# Variants of a minibinder against a Kandleria DUF1934 protein

The target is a DUF1934 domain-containing protein from Kandleria.

Target sequence: MRKKIYYKSLFDYGGQKDKIEYIELGTYIKEEEHQIRMSTKDGEMRIFYDDENVRLMHNQSMLRFKKGERILNHYKTVQGEIPLVSEVESLNHTKDTLRFIYHLYQGEAHVARVFLYVRMQEPGVYA

Starting binder, the first reference: DDFLAEFSGDFGRELRAAWRSVDDEPSDEEAAMKSAILRAVLMGGEPPSGEKAIAVLRRLFPA

Predicted starting complex, target first:
């Protein structure tokens, strides 16, 4: 299903913040899990989710999350793999929104708190 | 755009404040490099390369 996708995320690194915003024409699929797919200026993004699970895929990398659990992810870089532990703070969705807040840790060090919001609308309706 | 208004309470207040403050430039080169490395890691890209970037990356993610 084609959708107009508004994506916003805020990265809080504990003293520095960064934000990303995309407005793209993309695809929403609902089968066993929800899937949001869009091509952006920074590459392809796919978000898979249900009531308890999220998989964030951007280009060739993936982060996995499960509500109520800490999950170890092996994040690949050209300098090697970085072990990142993910933790869900809040996960809520409606038929046309996703609101997701999570933390990433490396060992005992807090790396980031991330706010992720997606809103989907029917593609342009011209009167 | 009113998407931030959908977050209420203390959480919404914190998010809105943080969103507005992100447009500020980092105060030094190390802070800017940290942000670029962390953004690349979180968004599935490649971190900046070079001697300074590698040093910062190793400090953020010690082996």
């Amino acid at each position: 299903m084609r959708k107009k996708i508004y994506y916003k995320s805020l990265f809080d690194y504990g003293g520095q913040k960064d934000k990303i915003e995309y407005i793209e024409l993309g695809t929403y699929i609902k089968e066993e899990e929800h899937q949001i797919r869009m091509s952006t200026k920074d590459g392809e993004m796919r978000i898979f989710y249900d009531d308890e699970n999220v998989r964030l895929m951007h280009n060739q990398s993936m982060l996995r999350f499960k509500k109520g659990e800490r999950i170890l992810n092996h994040y690949k870089t050209v300098q090697g793999e970085i072990p990142l532990v993910s933790e869900v703070e809040s996960l809520n969705h409606t038929k046309d929104t996703l609101r997701f807040i999570y933390h990433l840790y490396q060992g005992e060090a807090h790396v980031a708190r991330v706010f992720l919001y997606v809103r989907m609308q029917e593609p342009g309706v011209y009167a | 755009d009113d998407f931030l208004a959908e977050f209420s309470g203390d959480f919404g207040r914190e998010l809105r404040a943080a969103w507005r403050s992100v447009d500020d430039e980092p105060s030094d080169e190390e802070a800017a490099m940290k942000s670029a490395i962390l953004r690349a890691v979180l968004m599935g890209g490649e971190p900046p390369s070079g001697e300074k970037a590698i040093a910062v990356l190793r400090r953020l993610f010690p082996a």

All structures and binding outcomes here are computed, not measured.

## E6D

Does E6D weaken binding to the target? No, predicted binding is about the same. The change shortens an acidic side chain in a binder loop. Neither version docks reliably, so there are no contacts to compare.

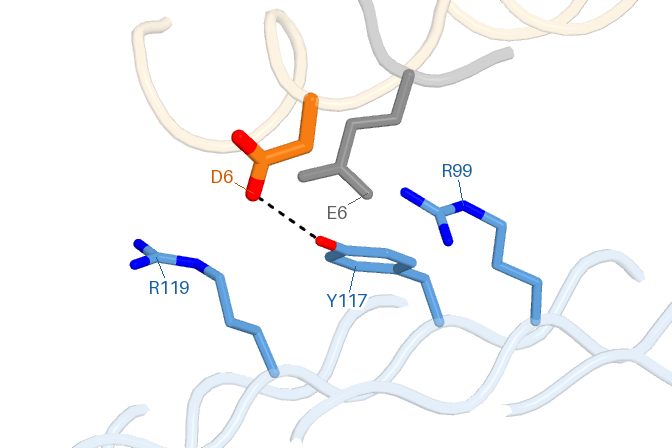
E6D, with the old side chain in gray, the new one in orange and target Arg99, Tyr117 and Arg119 in blue. The close-ups each come from a single predicted structure, whose polar contacts are dashed; only those that persist from model to model count as bonds in the text.

## V41L

Could V41L give the binder a tighter hold? No, the modelled hold stays similar. Leucine adds a little hydrophobic bulk to the binder's second helix, but the placement on the target remains uncertain.

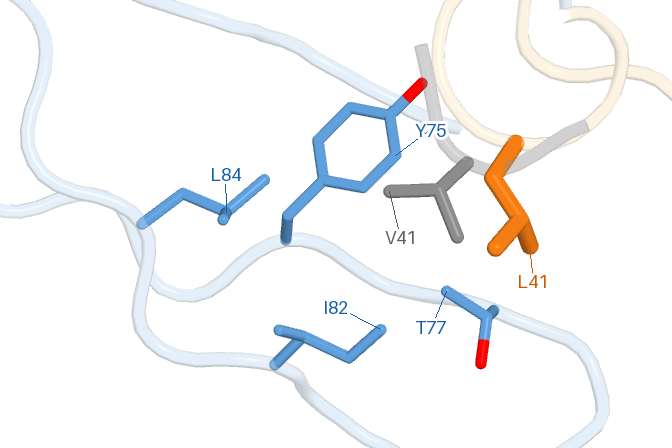
V41L with target Tyr75, Thr77, Ile82 and Leu84.

## F61I

Does F61I make a better or a worse binder? Neither; it is predicted to be comparable. A loop's aromatic ring becomes a branched aliphatic group. With neither complex well defined, this says little about what the position prefers.

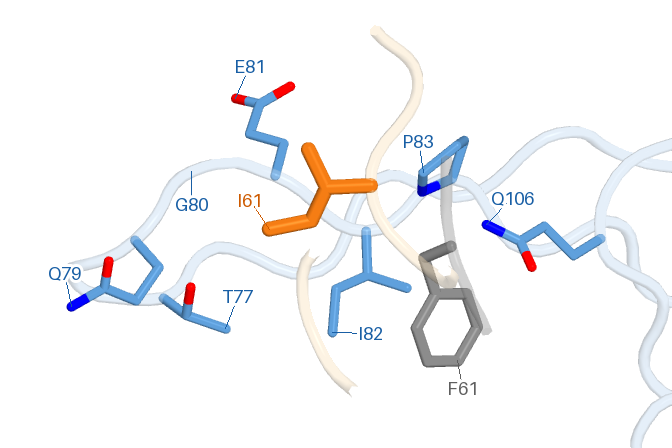
F61I, with the old binder overlaid on the new pose, near target Ile82 and Gln106.

## G45M

Does the G45M variant gain or lose affinity? It gains predicted affinity and becomes the reference. The binder now takes a definite position, with its new loop methionine against target Asp42, Gly43, Met45 and His58, and that residue's backbone hydrogen-bonded to target Tyr75. The long side chain plausibly supplies an anchor that glycine cannot.

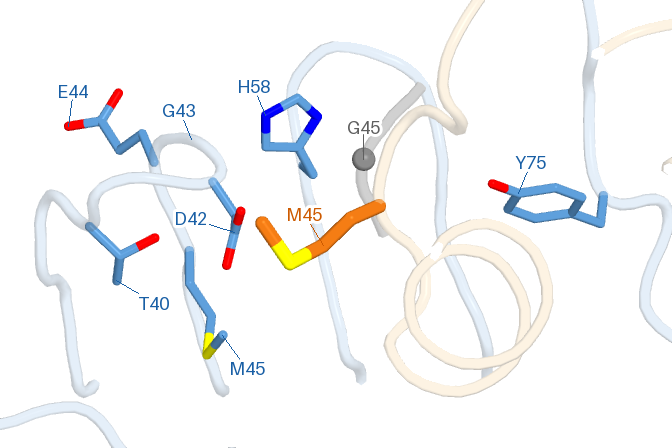
G45M, with the old binder overlaid on the new pose, near target Asp42, Met45, His58 and Tyr75.

## R39H

Is the R39H variant predicted to be the better binder? No, it is predicted to be worse. Arg39, in the binder's second helix, lies against target Phe11, Asp18 and Ile20 and forms a salt bridge with that aspartate. With histidine, the docking becomes uncertain. Shorter and mostly neutral, it probably replaces neither the reach nor the charge.

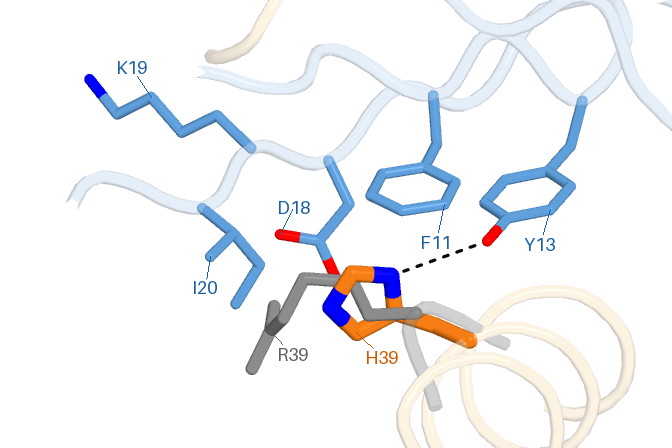
R39H with target Phe11, Asp18 and Ile20.

## M43Y

Would M43Y make the binder better? Probably not; predicted binding is worse. Met43, on the same binder helix, nestles among target Tyr7, Phe11, Ile20 and Tyr22, whereas the tyrosine variant finds no reliable fit. This hydrophobic cluster may accommodate a flexible chain more easily than a broad, rigid ring.

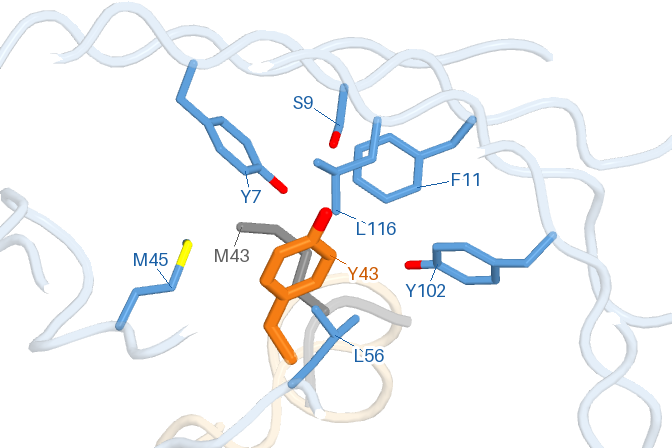
M43Y, overlaid on the earlier design's pose, with target Tyr7, Phe11 and Tyr102.

## A40M

Does A40M make this a weaker binder? Yes, it is predicted to be far weaker. Ala40, in the binder's second helix, only grazes target Tyr75, and methionine leaves the complex poorly defined. The extra bulk may crowd the interface or the binder's own fold, though that light contact cannot explain so large a drop.

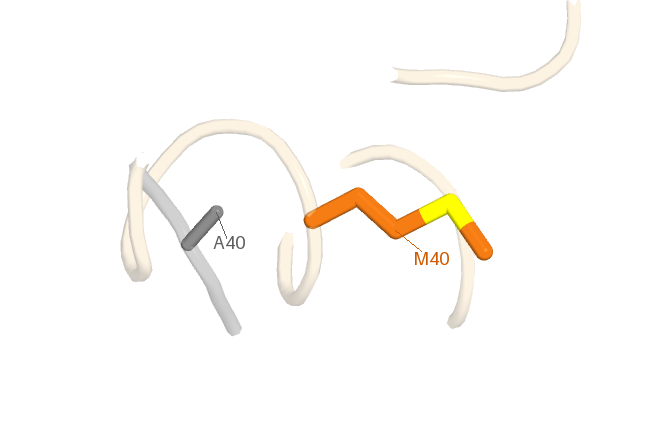
A40M, with no target residue close enough to be drawn.

## V41I

Could V41I tighten the hold? No, the computed hold stays similar. Both residues rest against target Tyr75, and the isoleucine adds a backbone hydrogen bond to it. Binder Arg39 gains one to target Tyr13 but leaves target Phe11, while binder Leu42 loses contacts with target Tyr102 and Ala112. These gains and losses may cancel.

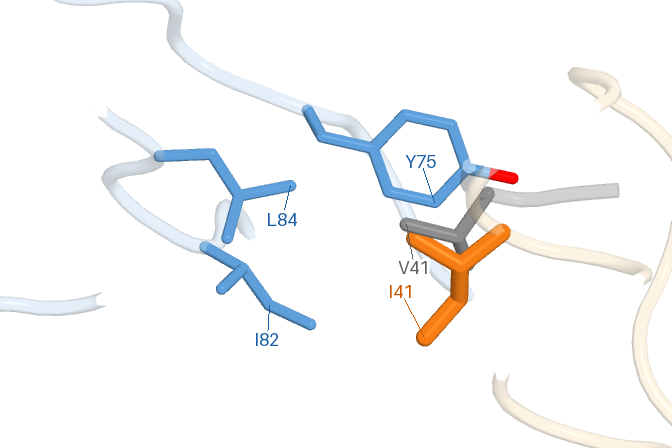
V41I with target Tyr75, Ile82 and Leu84.

## S35R

Does S35R turn this into a better or a worse binder? A better one, by prediction, so it joins G45M in the reference. Ser35, in the binder's second helix, only brushes target Tyr13 and Asp18. Arginine lies against that aspartate, and binder Arg39 gains a hydrogen bond to the backbone of target Lys19. A long, positive side chain likely suits this acidic spot.

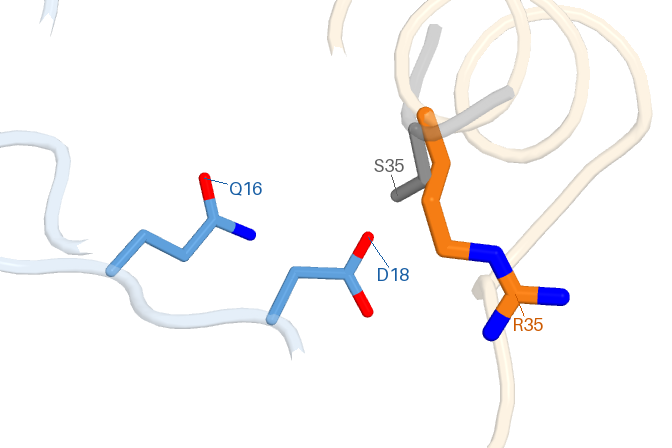
S35R with target Gln16 and Asp18.

## A63Q

Does A63Q gain or lose affinity relative to the reference? Neither; predicted affinity is conserved. The binder's last residue makes no lasting target contact in either form. At its other end, Phe3 picks up target Tyr6 and Arg119, and Leu4 meets target Lys8, without evident benefit.

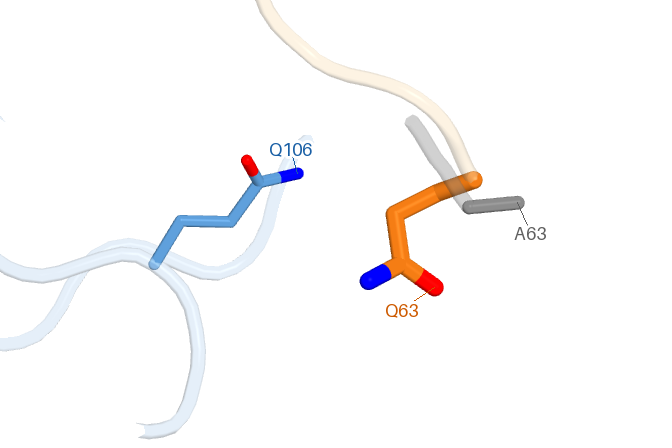
A63Q with target Gln106.

## M45G

Is the M45G variant predicted to bind better? No, worse. Restoring glycine keeps the loop's backbone hydrogen bond to target Tyr75 but removes the packing against target Asp42, Gly43 and His58. This suggests that the methionine side chain itself matters, and it stays in the reference.

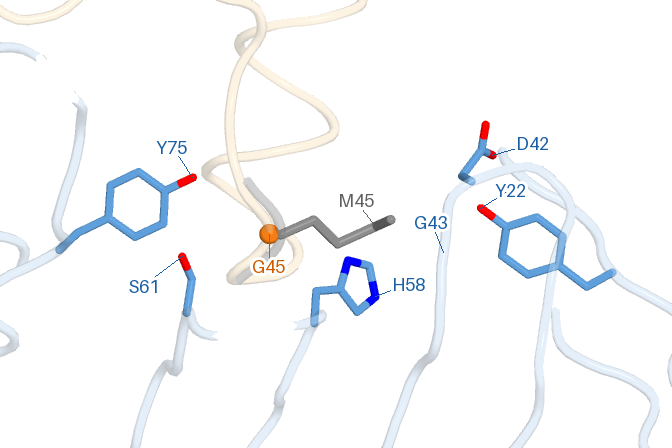
M45G with target Asp42, Gly43, His58 and Tyr75.

## L15F

Would L15F improve the binder? Probably not; modelled binding looks unchanged. Leu15, in the binder's first helix, already touches target Phe115. Phenylalanine also reaches target Leu10, and binder Trp19 meets target Glu21, but leucine seems sufficient for this hydrophobic patch.

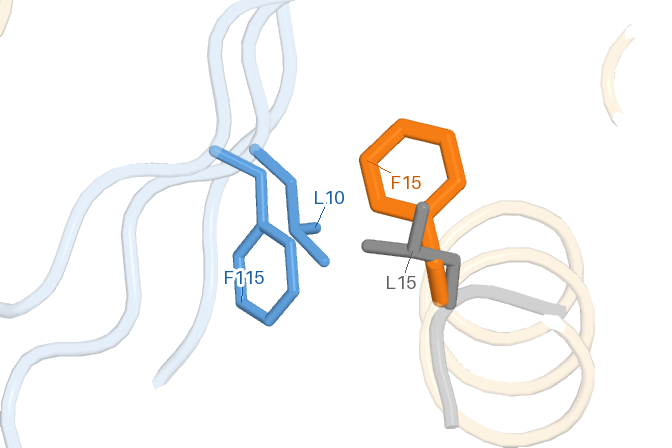
L15F with target Leu10 and Phe115.

## F3D

Does F3D weaken the binder? No, expected binding is much the same. This binder loop residue trades packing against target Lys8 and Tyr117 for a salt bridge with that lysine. Elsewhere, contacts form with target Arg99 and Glu21, while binder Glu6 loses its hydrogen bond to target Tyr117 and binder Pro47 leaves target Thr77. The exchange appears roughly even.

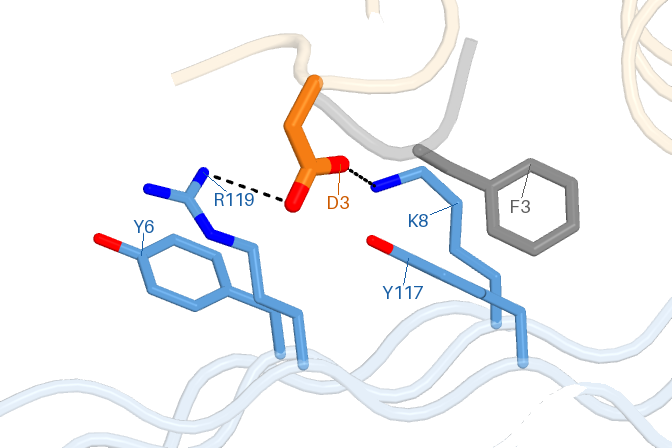
F3D, with the old binder overlaid on the new pose, near target Lys8 and Tyr117.

## F61L

Could F61L give a tighter hold? No, the predicted hold is looser. Binder Phe61 spans target Ile82, Leu84, Gln106 and Val111, of which leucine keeps only Ile82. The binder shifts, gaining polar contacts with target Gln16, Lys17 and Arg119 but losing contacts with target Phe11, Tyr102 and Ala112. Although F61I was neutral in the poorly docked start, the ring's breadth seems to count once the binder is seated.

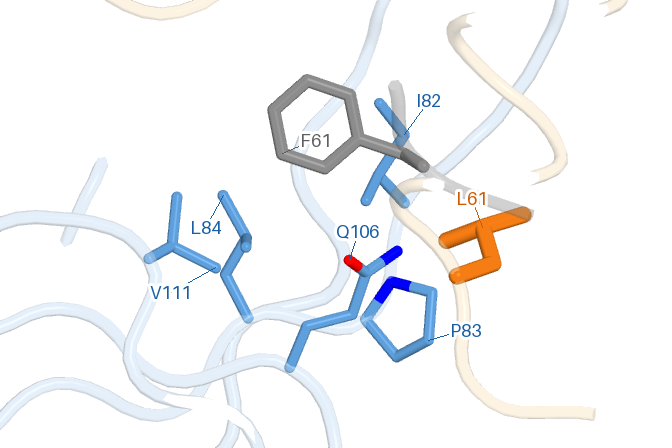
F61L with target Ile82, Leu84, Gln106 and Val111.

## F7L

Is the binder better or worse with F7L? It is predicted to be better, and the change is carried forward. In this binder loop, phenylalanine touches target Arg99 and Tyr117, while leucine keeps only the tyrosine. The binder repositions, bringing its Phe3 against target Tyr6 and Arg119 and its Leu4 against target Lys8, but giving up hydrogen bonds to target Tyr117 and Tyr102 and a contact with target Phe11. The smaller residue may let the loop settle better, although the same new packing brought no benefit with A63Q.

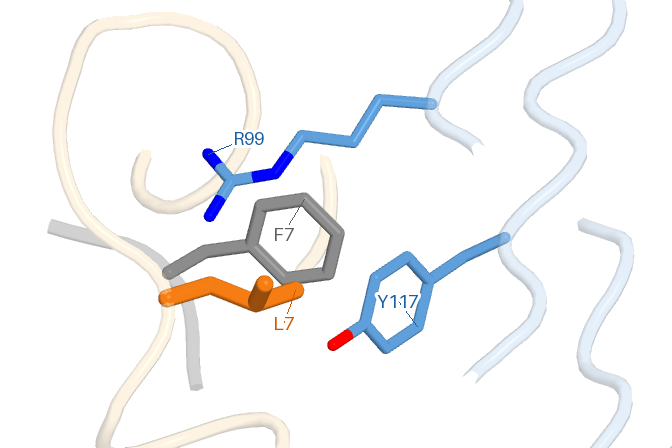
F7L with target Arg99 and Tyr117.

## L42A

Does the L42A variant gain or lose affinity? It gains computed affinity and becomes the reference. Leu42, in the binder's second helix, touches target Phe11 and Tyr13, with backbone hydrogen bonds to target His58 and Tyr75. Alanine keeps the Phe11 contact and bonds through its backbone to target Tyr102 instead.

Binder Arg39 now engages target Phe11 and Tyr13, and binder Met43 reaches target Tyr22, while binder Arg35 and Val41 lose some contacts. Less bulk may let the helix sit more snugly against the target's strands.

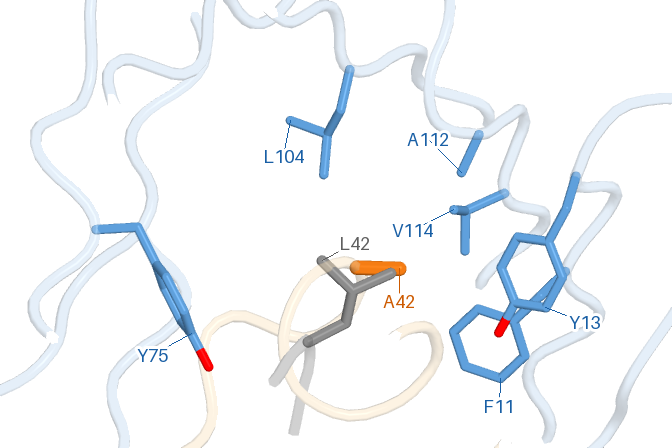
L42A with target Phe11, Tyr13 and Tyr75.

## M43S

Is the M43S variant predicted to be the better binder? No, it is predicted to be comparable, so methionine stays. Serine still touches target Phe11 but loses target Tyr7, Ile20 and Tyr22 and a backbone hydrogen bond to target His58. Binder Trp19 also loses its bond to target Lys19. Neighbors may compensate: binder Met45 meets the target's own Met45, and binder Glu46 hydrogen-bonds to target His58 and Asn59. Taken with M43Y, this suggests the site tolerates shrinking better than enlargement.

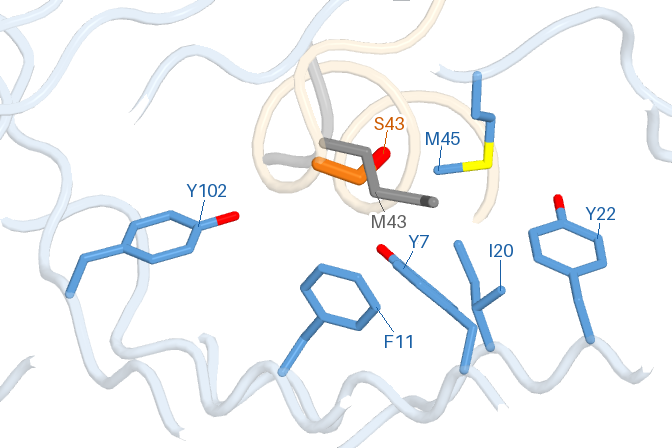
M43S with target Tyr7, Phe11, Ile20 and Tyr22.

## What does this target want from a binder?

The best design combines G45M, S35R, F7L and L42A. It is predicted to bind far better than the start, with a confidently modelled interface.

Its sequence: DDFLAELSGDFGRELRAAWRSVDDEPSDEEAAMKRAILRAVAMGMEPPSGEKAIAVLRRLFPA

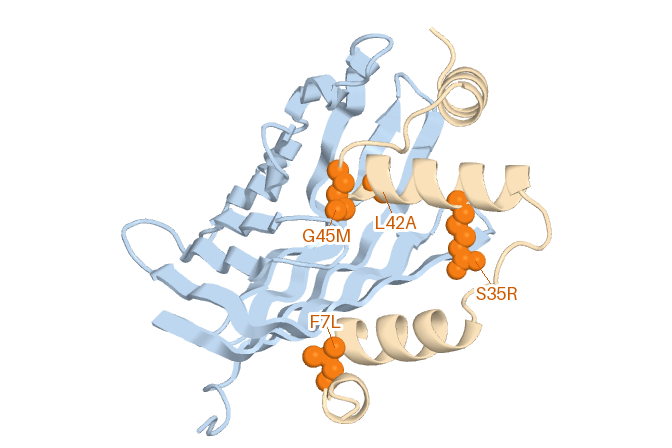
The final complex, with the target in pale blue, the binder in pale orange and the side chains that differ from the start as orange spheres.

The predictions favor an interface centered on the binder's second helix. Arginines at binder positions 35 and 39 both form salt bridges with target Asp18 in the final model, and alanine does better than leucine at binder position 42, beside target Phe11. Binder position 43 accepts methionine or serine, and 41 accepts valine or isoleucine.

They also favor two hydrophobic anchors in the binder's loops: methionine at 45, against target Asp42 and His58, and phenylalanine at 61, across target Ile82 and Val111. Leucine is preferred to phenylalanine at binder position 7, beside target Tyr117. The binder's first helix covers target Leu10 and Phe115, where enlarging its Leu15 adds no clear benefit.

The predictions disfavor a shorter, neutral residue at binder position 39, trimming the anchors at 45 and 61, a bulky ring at 43 and, most strongly, methionine in place of the small alanine at 40.